Designing a minibinder against E. coli ribosomal protein bS18 alanine N-acetyltransferase

Target sequence: MNTISSLETTDLPAAYHIEQRAHAFPWSEKTFASNQGERYLNFQLTQNGKMAAFAITQVVLDEATLFNIAVDPDYQRQGLGRALLEHLIDELEKRGVATLWLEVRASNAAAIALYESLGFNEATIRRNYYPTTDGREDAIIMALPISM

Starting binder, 66 residues: DPRERIKEKYEYMMSETSDPKIRKEITSLYNEFLKSGDPEAEIDFKILFRDLLRENRNDNFNFYEN

Modelled complex:
Amino acid sequence: MNTISSLETTDLPAAYHIEQRAHAFPWSEKTFASNQGERYLNFQLTQNGKMAAFAITQVVLDEATLFNIAVDPDYQRQGLGRALLEHLIDELEKRGVATLWLEVRASNAAAIALYESLGFNEATIRRNYYPTTDGREDAIIMALPISM
Amino acid sequence: DPRERIKEKYEYMMSETSDPKIRKEITSLYNEFLKSGDPEAEIDFKILFRDLLRENRNDNFNFYEN
């Protein structure tokens, strides 16, 4: 059974474990801990009581930014990332948020396809934003209008 | 009203920073939006808004994954 709920301070060790497993260039633990609090709307997804995914979102006024979303490698390919994003979008809509922003590696075709299928559009490109093994690659900034 | 929403963001950002260089940048983009009304200027302003509110603004180089 999949359950989506708020990500709380007591959940951070489990979420950071997923961060380290899911990402080649994970956030530092300090950065991860600092993206919590009043300006944030952070969610976890548990499958059978075990954390499988999380999302870190900042909300200020009518603008929201998805800073990080990860699915534990053992739980991937089950649509959990999409489910978490759909929950986030629904919650932002209830709060009257006008736009959800995100940044994604230009090479991450699978994530870009997912975001486009949810209604995100490319807004601009940040050149050489993300590190790679050999250098750097561009980030695509995408925006989802959530209006009403 | 897009102007009203952008004004709220301008005021919010100005209340959050005392750095004169950053305040000048905010004001410059705000005035550019007011002058042109251009959708591209609005997008540029909103991008500045989200960038300045990041807790780890100086650590933007791939400290997160989407």

The site on this acetyltransferase includes nonpolar and aromatic side chains (W27, V60, L61, F67, W101, Y129), acids (D62, E63, E103) and arginines (R39, R126). The binder meets it with helix 1, helix 3 and a C-terminal loop. All structures here are computed, and every verdict on binding is a prediction from a modelled interface, not a measurement.

Each variant is made from, and compared with, the incumbent, the best design so far. Mutations always refer to the binder, and target residues are marked as such.

Variant 1. Problem: What does Y12M+Y64N do, changing helix 1 and the loop? Solution: The ranking is about the same, so the starting design remains the incumbent. M12 covers target V60 and L61 as Y12 does, suggesting that a flexible nonpolar chain can serve here. Position 64 trades contact with target W27 for a hydrogen bond to target H23, and neighbouring loop residues find new partners, without net benefit.

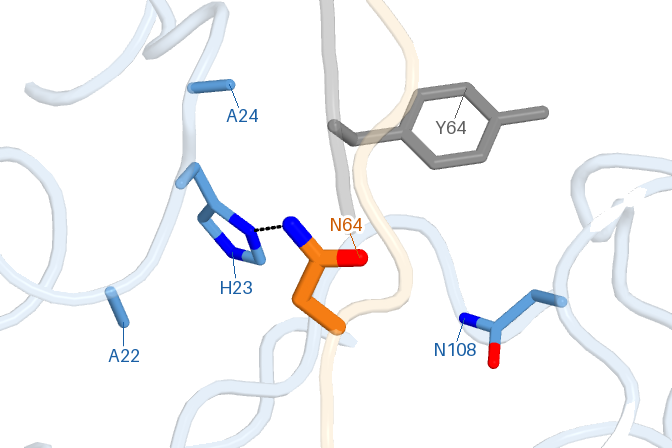
Y64N near target H23 and N108, with the old side chain gray, the new one orange and target residues blue. The close-ups each come from a single predicted structure, whose polar contacts are dashed; some don't hold up in repeat predictions, and the text doesn't count them.

Variant 2. Problem: How does the loop pair F63L+Y64F fare? Solution: The modelled interaction holds level. The backbone hydrogen bond at 63 moves from target W27 to target H23, while F64 leaves W27 for target I69, L114 and Y115. Those nonpolar contacts look suitable, yet the exchange earns nothing overall.

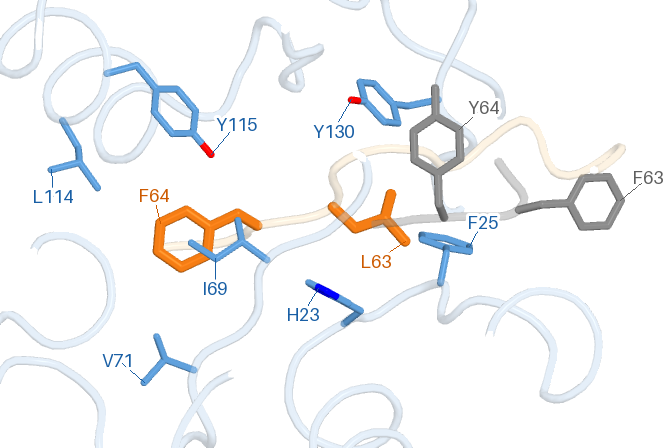
F63L+Y64F among target H23, I69, L114, Y115 and Y130.

Variant 3. Problem: What about Y64L alone, in the loop? Solution: It ranks alongside the incumbent. The tyrosine rests against target W27, whereas leucine finds no lasting partner, so that aromatic contact appears dispensable.

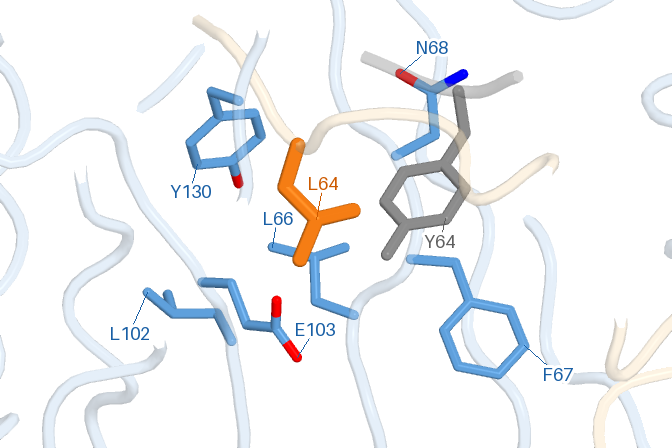
Y64L with target F67, N68 and Y130.

Variant 4. Problem: What follows from R50E+F61L+Y64H, in helix 3 and the loop? Solution: The modelled interaction gets weaker. E50 gives up the arginine's salt bridge to target E103 and sits near the negative target E63, despite hydrogen bonding to target T65 and W101. L61 and H64 make little contact. Charge repulsion is a plausible cause, though no mutation is isolated.

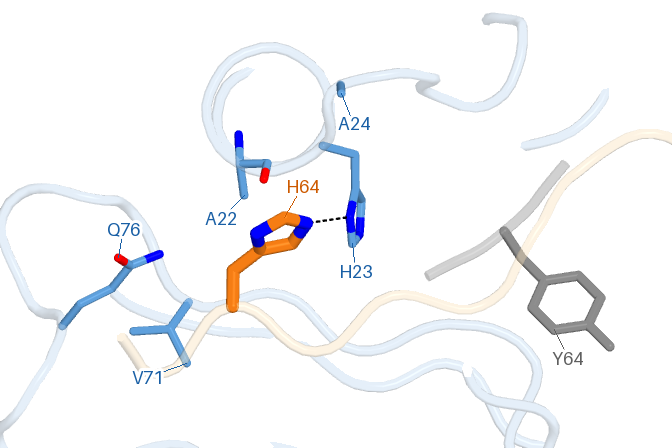
Y64H beside target A22, H23 and A24.

Variant 5. Problem: How does F49Q in helix 3 compare? Solution: It ranks far worse. F49 lies against target V60, L61 and E63, and with glutamine there the complex cannot be modelled reliably. A polar amide is probably a poor replacement for a ring covering this largely nonpolar patch.

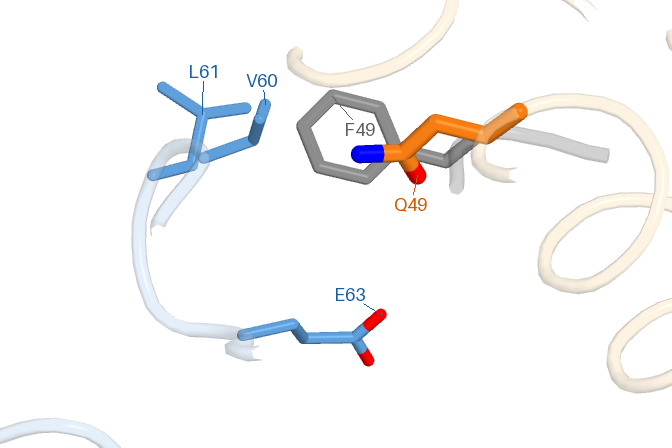
F49Q with target V60, L61 and E63.

Variant 6. Problem: What happens with K9R+Y12L in helix 1, together with F63H in the loop? Solution: The ranking falls sharply, and no dependable binding arrangement emerges. In the incumbent, K9 forms salt bridges with target D62 and E63, Y12 covers target V60 and L61, and F63's backbone bonds to target W27. The helix mutations keep charge and hydrophobicity, so shape may matter, but the cause cannot be assigned.

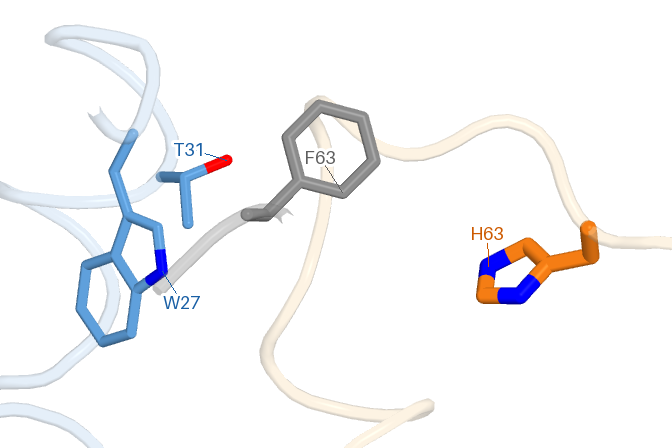
F63H near target W27 and T31.

Variant 7. Problem: What does the loop mutation F63L do by itself? Solution: Predicted binding is essentially unchanged. The backbone hydrogen bond to target W27 disappears, and leucine only grazes target H23, F67, N68 and I69. This stretch of loop seems to contribute little.

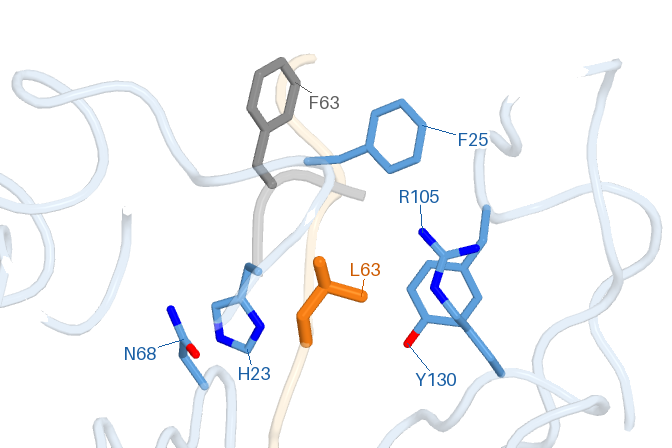
L63, from F63L, near target H23, F25 and N68.

Variant 8. Problem: Where does R50D+E55L in helix 3 rank? Solution: Far below the incumbent, with the binder's placement left uncertain. The mutations remove R50's salt bridge to target E103 and E55's to target R39. As in variant 4, an acid at 50 may suit the acidic surroundings poorly, although E55L could also be responsible.

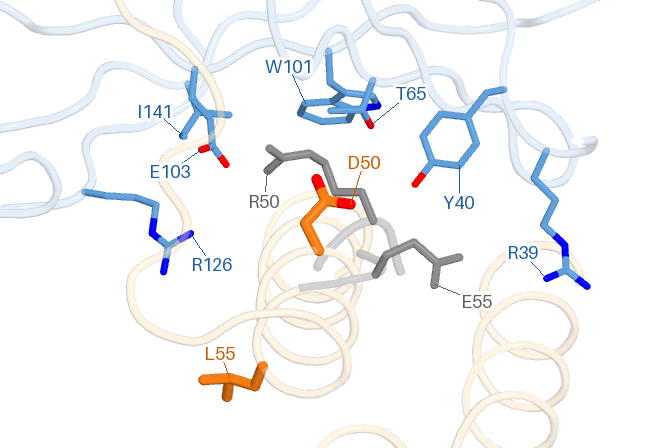
R50D+E55L with target R39, Y40, W101 and E103.

Variant 9. Problem: What is the effect of F49I in helix 3? Solution: The modelled interaction gets much weaker. Isoleucine fails to keep the ring's hold on target V60, L61 and E63, and binder I47 and R50 lose target W101. New contacts elsewhere do not compensate. Hydrophobicity alone seems insufficient at 49, where reach and shape probably count too.

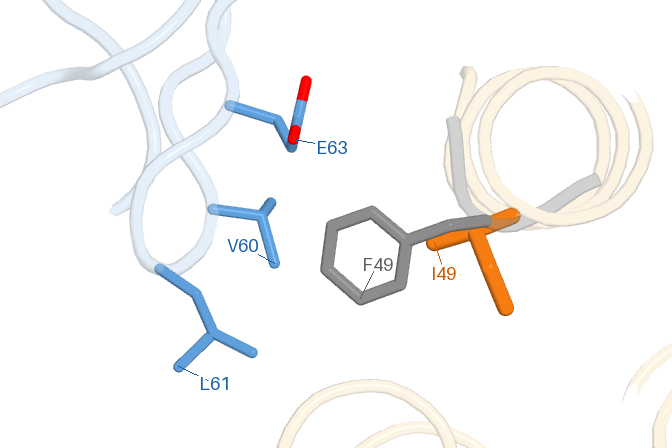
F49I with target V60, L61 and E63.

Variant 10. Problem: How does F49L+E65D, in helix 3 and the loop, perform? Solution: It ranks worse. L49 only brushes target V60 and E63, and binder R50 again loses target W101. D65 gives up contacts that are already faint, so the earlier substitutions at 49 make F49L the likelier cause.

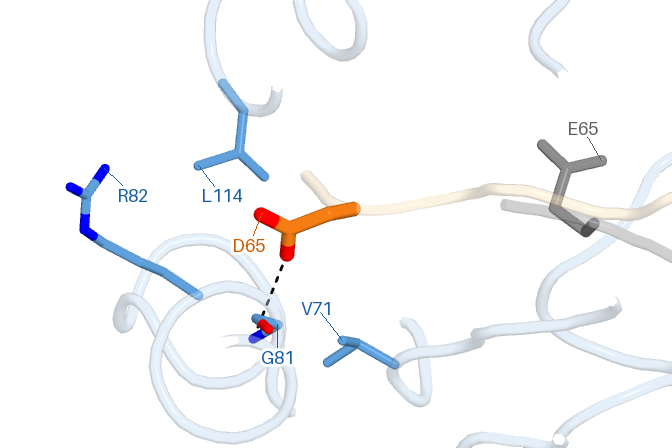
E65D with target V71, R82 and L114.

Variant 11. Problem: What comes of F49Y+L53R in helix 3, plus N60I in the loop? Solution: The variant ranks far worse and yields no trustworthy complex. F49 and L53 both lean on target V60, while N60 touches target Y129. Bringing a hydroxyl and a charge to the nonpolar V60 patch may be costly, but tyrosine is not tested alone.

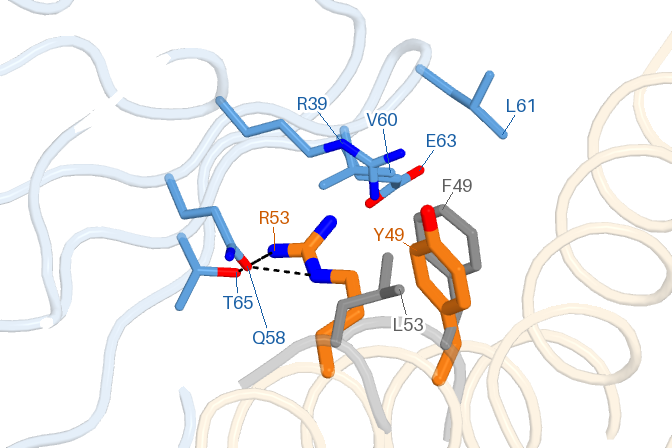
F49Y+L53R around target Q58, V60, L61 and E63.

Variant 12. Problem: What about Y12K in helix 1, with I43W+R54F in helix 3? Solution: This ranks much worse, with no clear docking position. Y12K puts a charge by target V60 and L61, and I43W adds bulk near target W101. Phenylalanine at 54 can reproduce neither the salt bridge to target E103 nor the hydrogen bond to target Y129. Any of these could contribute.

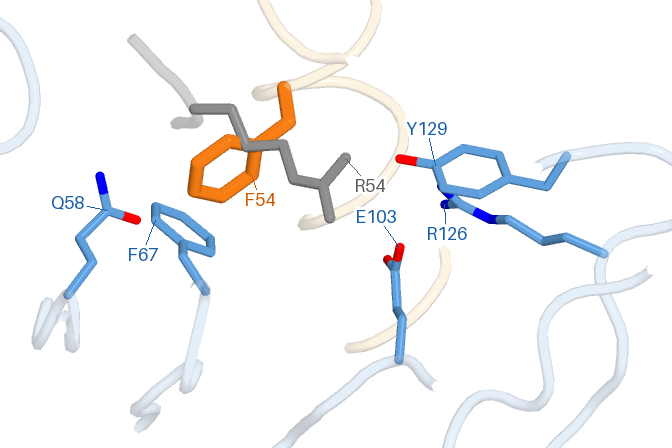
R54F with target F67, E103, R126 and Y129.

Variant 13. Problem: How does K46Q+N56Q in helix 3 turn out? Solution: It drops far down the ranking, and the modelled placement becomes unreliable. K46 pairs with target E63 and lies along target W101, whereas N56 only skims target T31, S34 and N35. Losing the lysine is the more obvious suspect, though that is an inference.

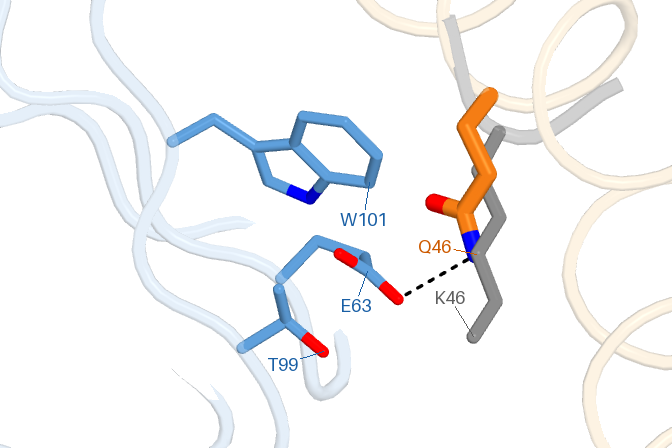
K46Q near target E63, T99 and W101.

Variant 14. Problem: What does K9L+R54K do across helices 1 and 3? Solution: The modelled interaction gets weaker. L9 still touches target L61 and E63 but cannot form the salt bridges to target D62 and E63. K54 keeps its bonds to target E103 and Y129 but loses target F67. The binder also moves, taking F49 off target L61. Either mutation may account for the decline.

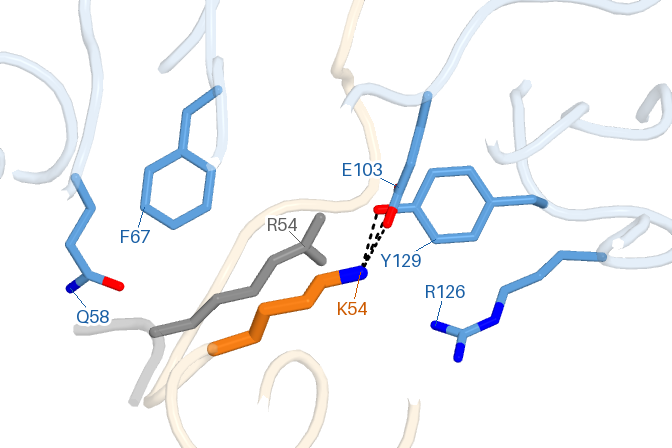
R54K among target F67, E103, R126 and Y129.

Variant 15. Problem: How does K46A+I47V in helix 3, with N62E in the loop, compare? Solution: It ranks far worse, and no convincing complex forms in the model. Both helix mutations shorten side chains that meet target W101, and alanine cannot pair with target E63. N62 has only glancing contact with target H23 and F25, so reduced cover of W101 is a reasonable, unproven explanation.

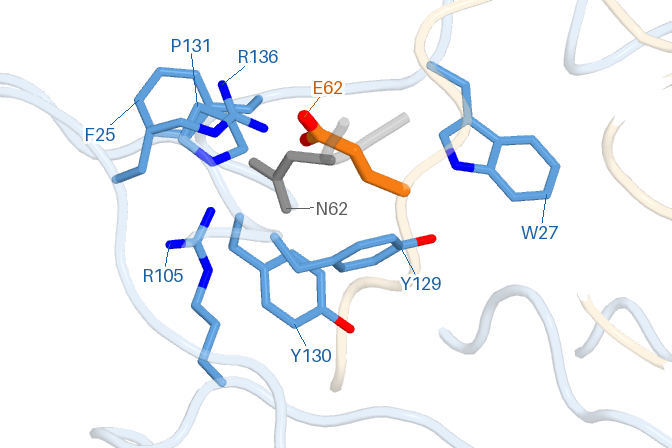
N62E near target F25, W27 and R105.

Variant 16. Problem: What is the result of R50V in helix 3? Solution: The modelled interaction gets stronger, and this variant becomes the incumbent. Valine retains contact with target W101, giving up the salt bridge to target E103 but also the repulsion from target R126. The binder repositions, and its I47 reaches target T124. With charges of both signs nearby, a compact neutral group may fit better than arginine or the acids tried earlier.

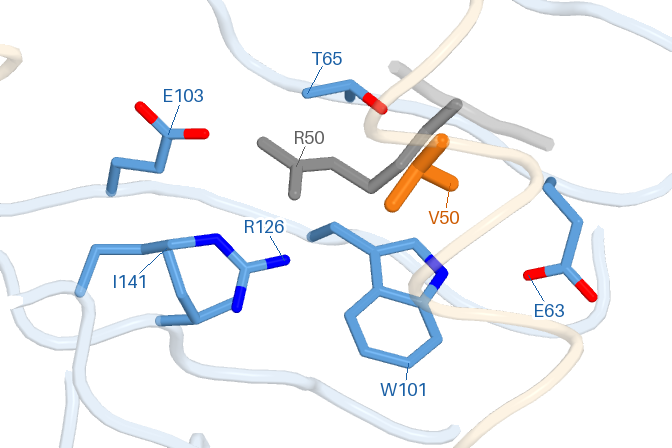
R50V with target E63, W101, E103 and R126.

Variant 17. Problem: What does adding I43L+R57A in helix 3 do? Solution: It ranks better, and both mutations carry forward. L43 rests on target W101, where I43 has no consistent contact. Position 57 exchanges a faint touch on target W27 for contact with target F67. The binder shifts again, and K46 loses its salt bridge to target E63. Closer nonpolar packing may outweigh that loss, though neither mutation can be credited alone.

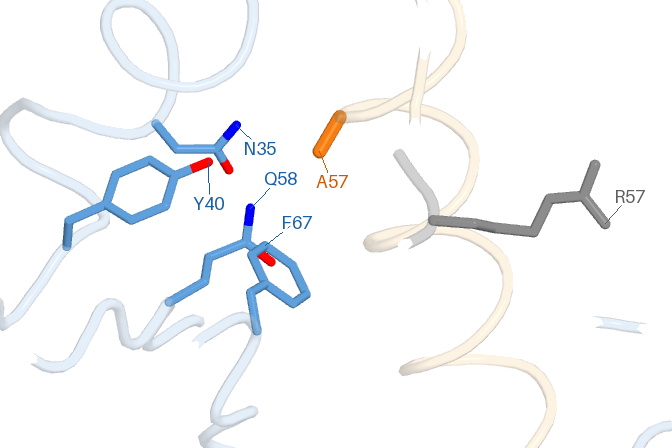
R57A with target N35, Y40, Q58 and F67.

Variant 18. Problem: How does D51V+E55R in helix 3, plus F61P in the loop, fare? Solution: The modelled interaction gets stronger, and all three are kept. V51 replaces a salt bridge to target R126 with packing against it. Binder I47 gains target A123, while F49 loses target L61. E55 has no stable partner in the incumbent, R55 sits near the likewise positive target R126, and position 61 stays unengaged. Added packing may help, but the contacts do not fully explain the gain.

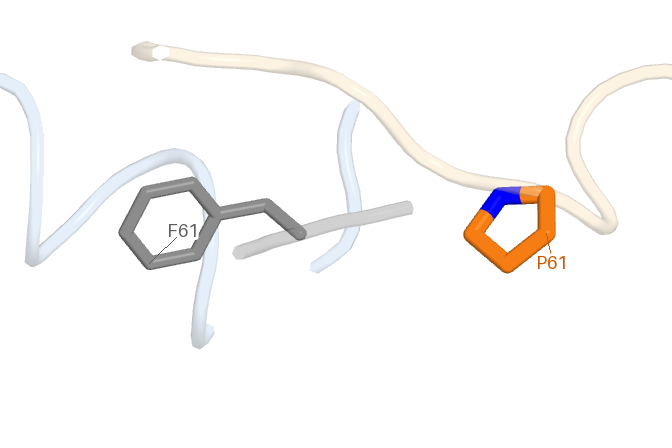
F61P, with no target residue close enough to be drawn.

The best design overall carries I43L+R50V+D51V+E55R+R57A+F61P. It ranks far better than the start, and its interface is predicted with confidence.

Final sequence: DPRERIKEKYEYMMSETSDPKIRKEITSLYNEFLKSGDPEAELDFKILFVVLLRRNANDNPNFYEN

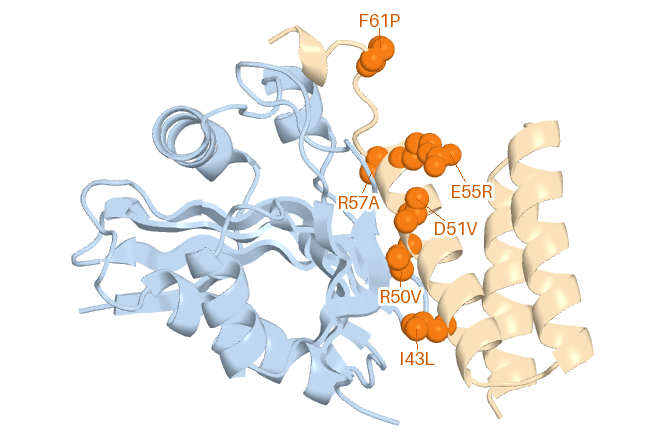
The final complex, with the target pale blue, the binder pale orange and side chains that differ from the start as orange spheres.

The predictions favor a binder whose helix 3 presents a mostly nonpolar face. Phenylalanine at 49 has the clearest support, covering target V60 alongside L53. Around target W101, the preferred set is L43, K46, I47 and a compact, neutral V50, with K46 perhaps valued for its long chain, since its salt bridge proves expendable. V51 against target R126 and A57 against target F67 extend this face, though each arrives with other mutations.

The favored design keeps charge pairs at the edges: R5 and K9 with the target's D62/E63 patch, E16 with target R39, and R54 with target E103. Position 12 appears to accept tyrosine or methionine beside target V60, and loop positions 63 and 64 offer little leverage. The predictions argue against glutamine or aliphatic replacements at 49 and, less directly, against acids at 50, new charges beside target V60, shorter side chains at 46 and 47, and removing the positive charge at 9 or 54.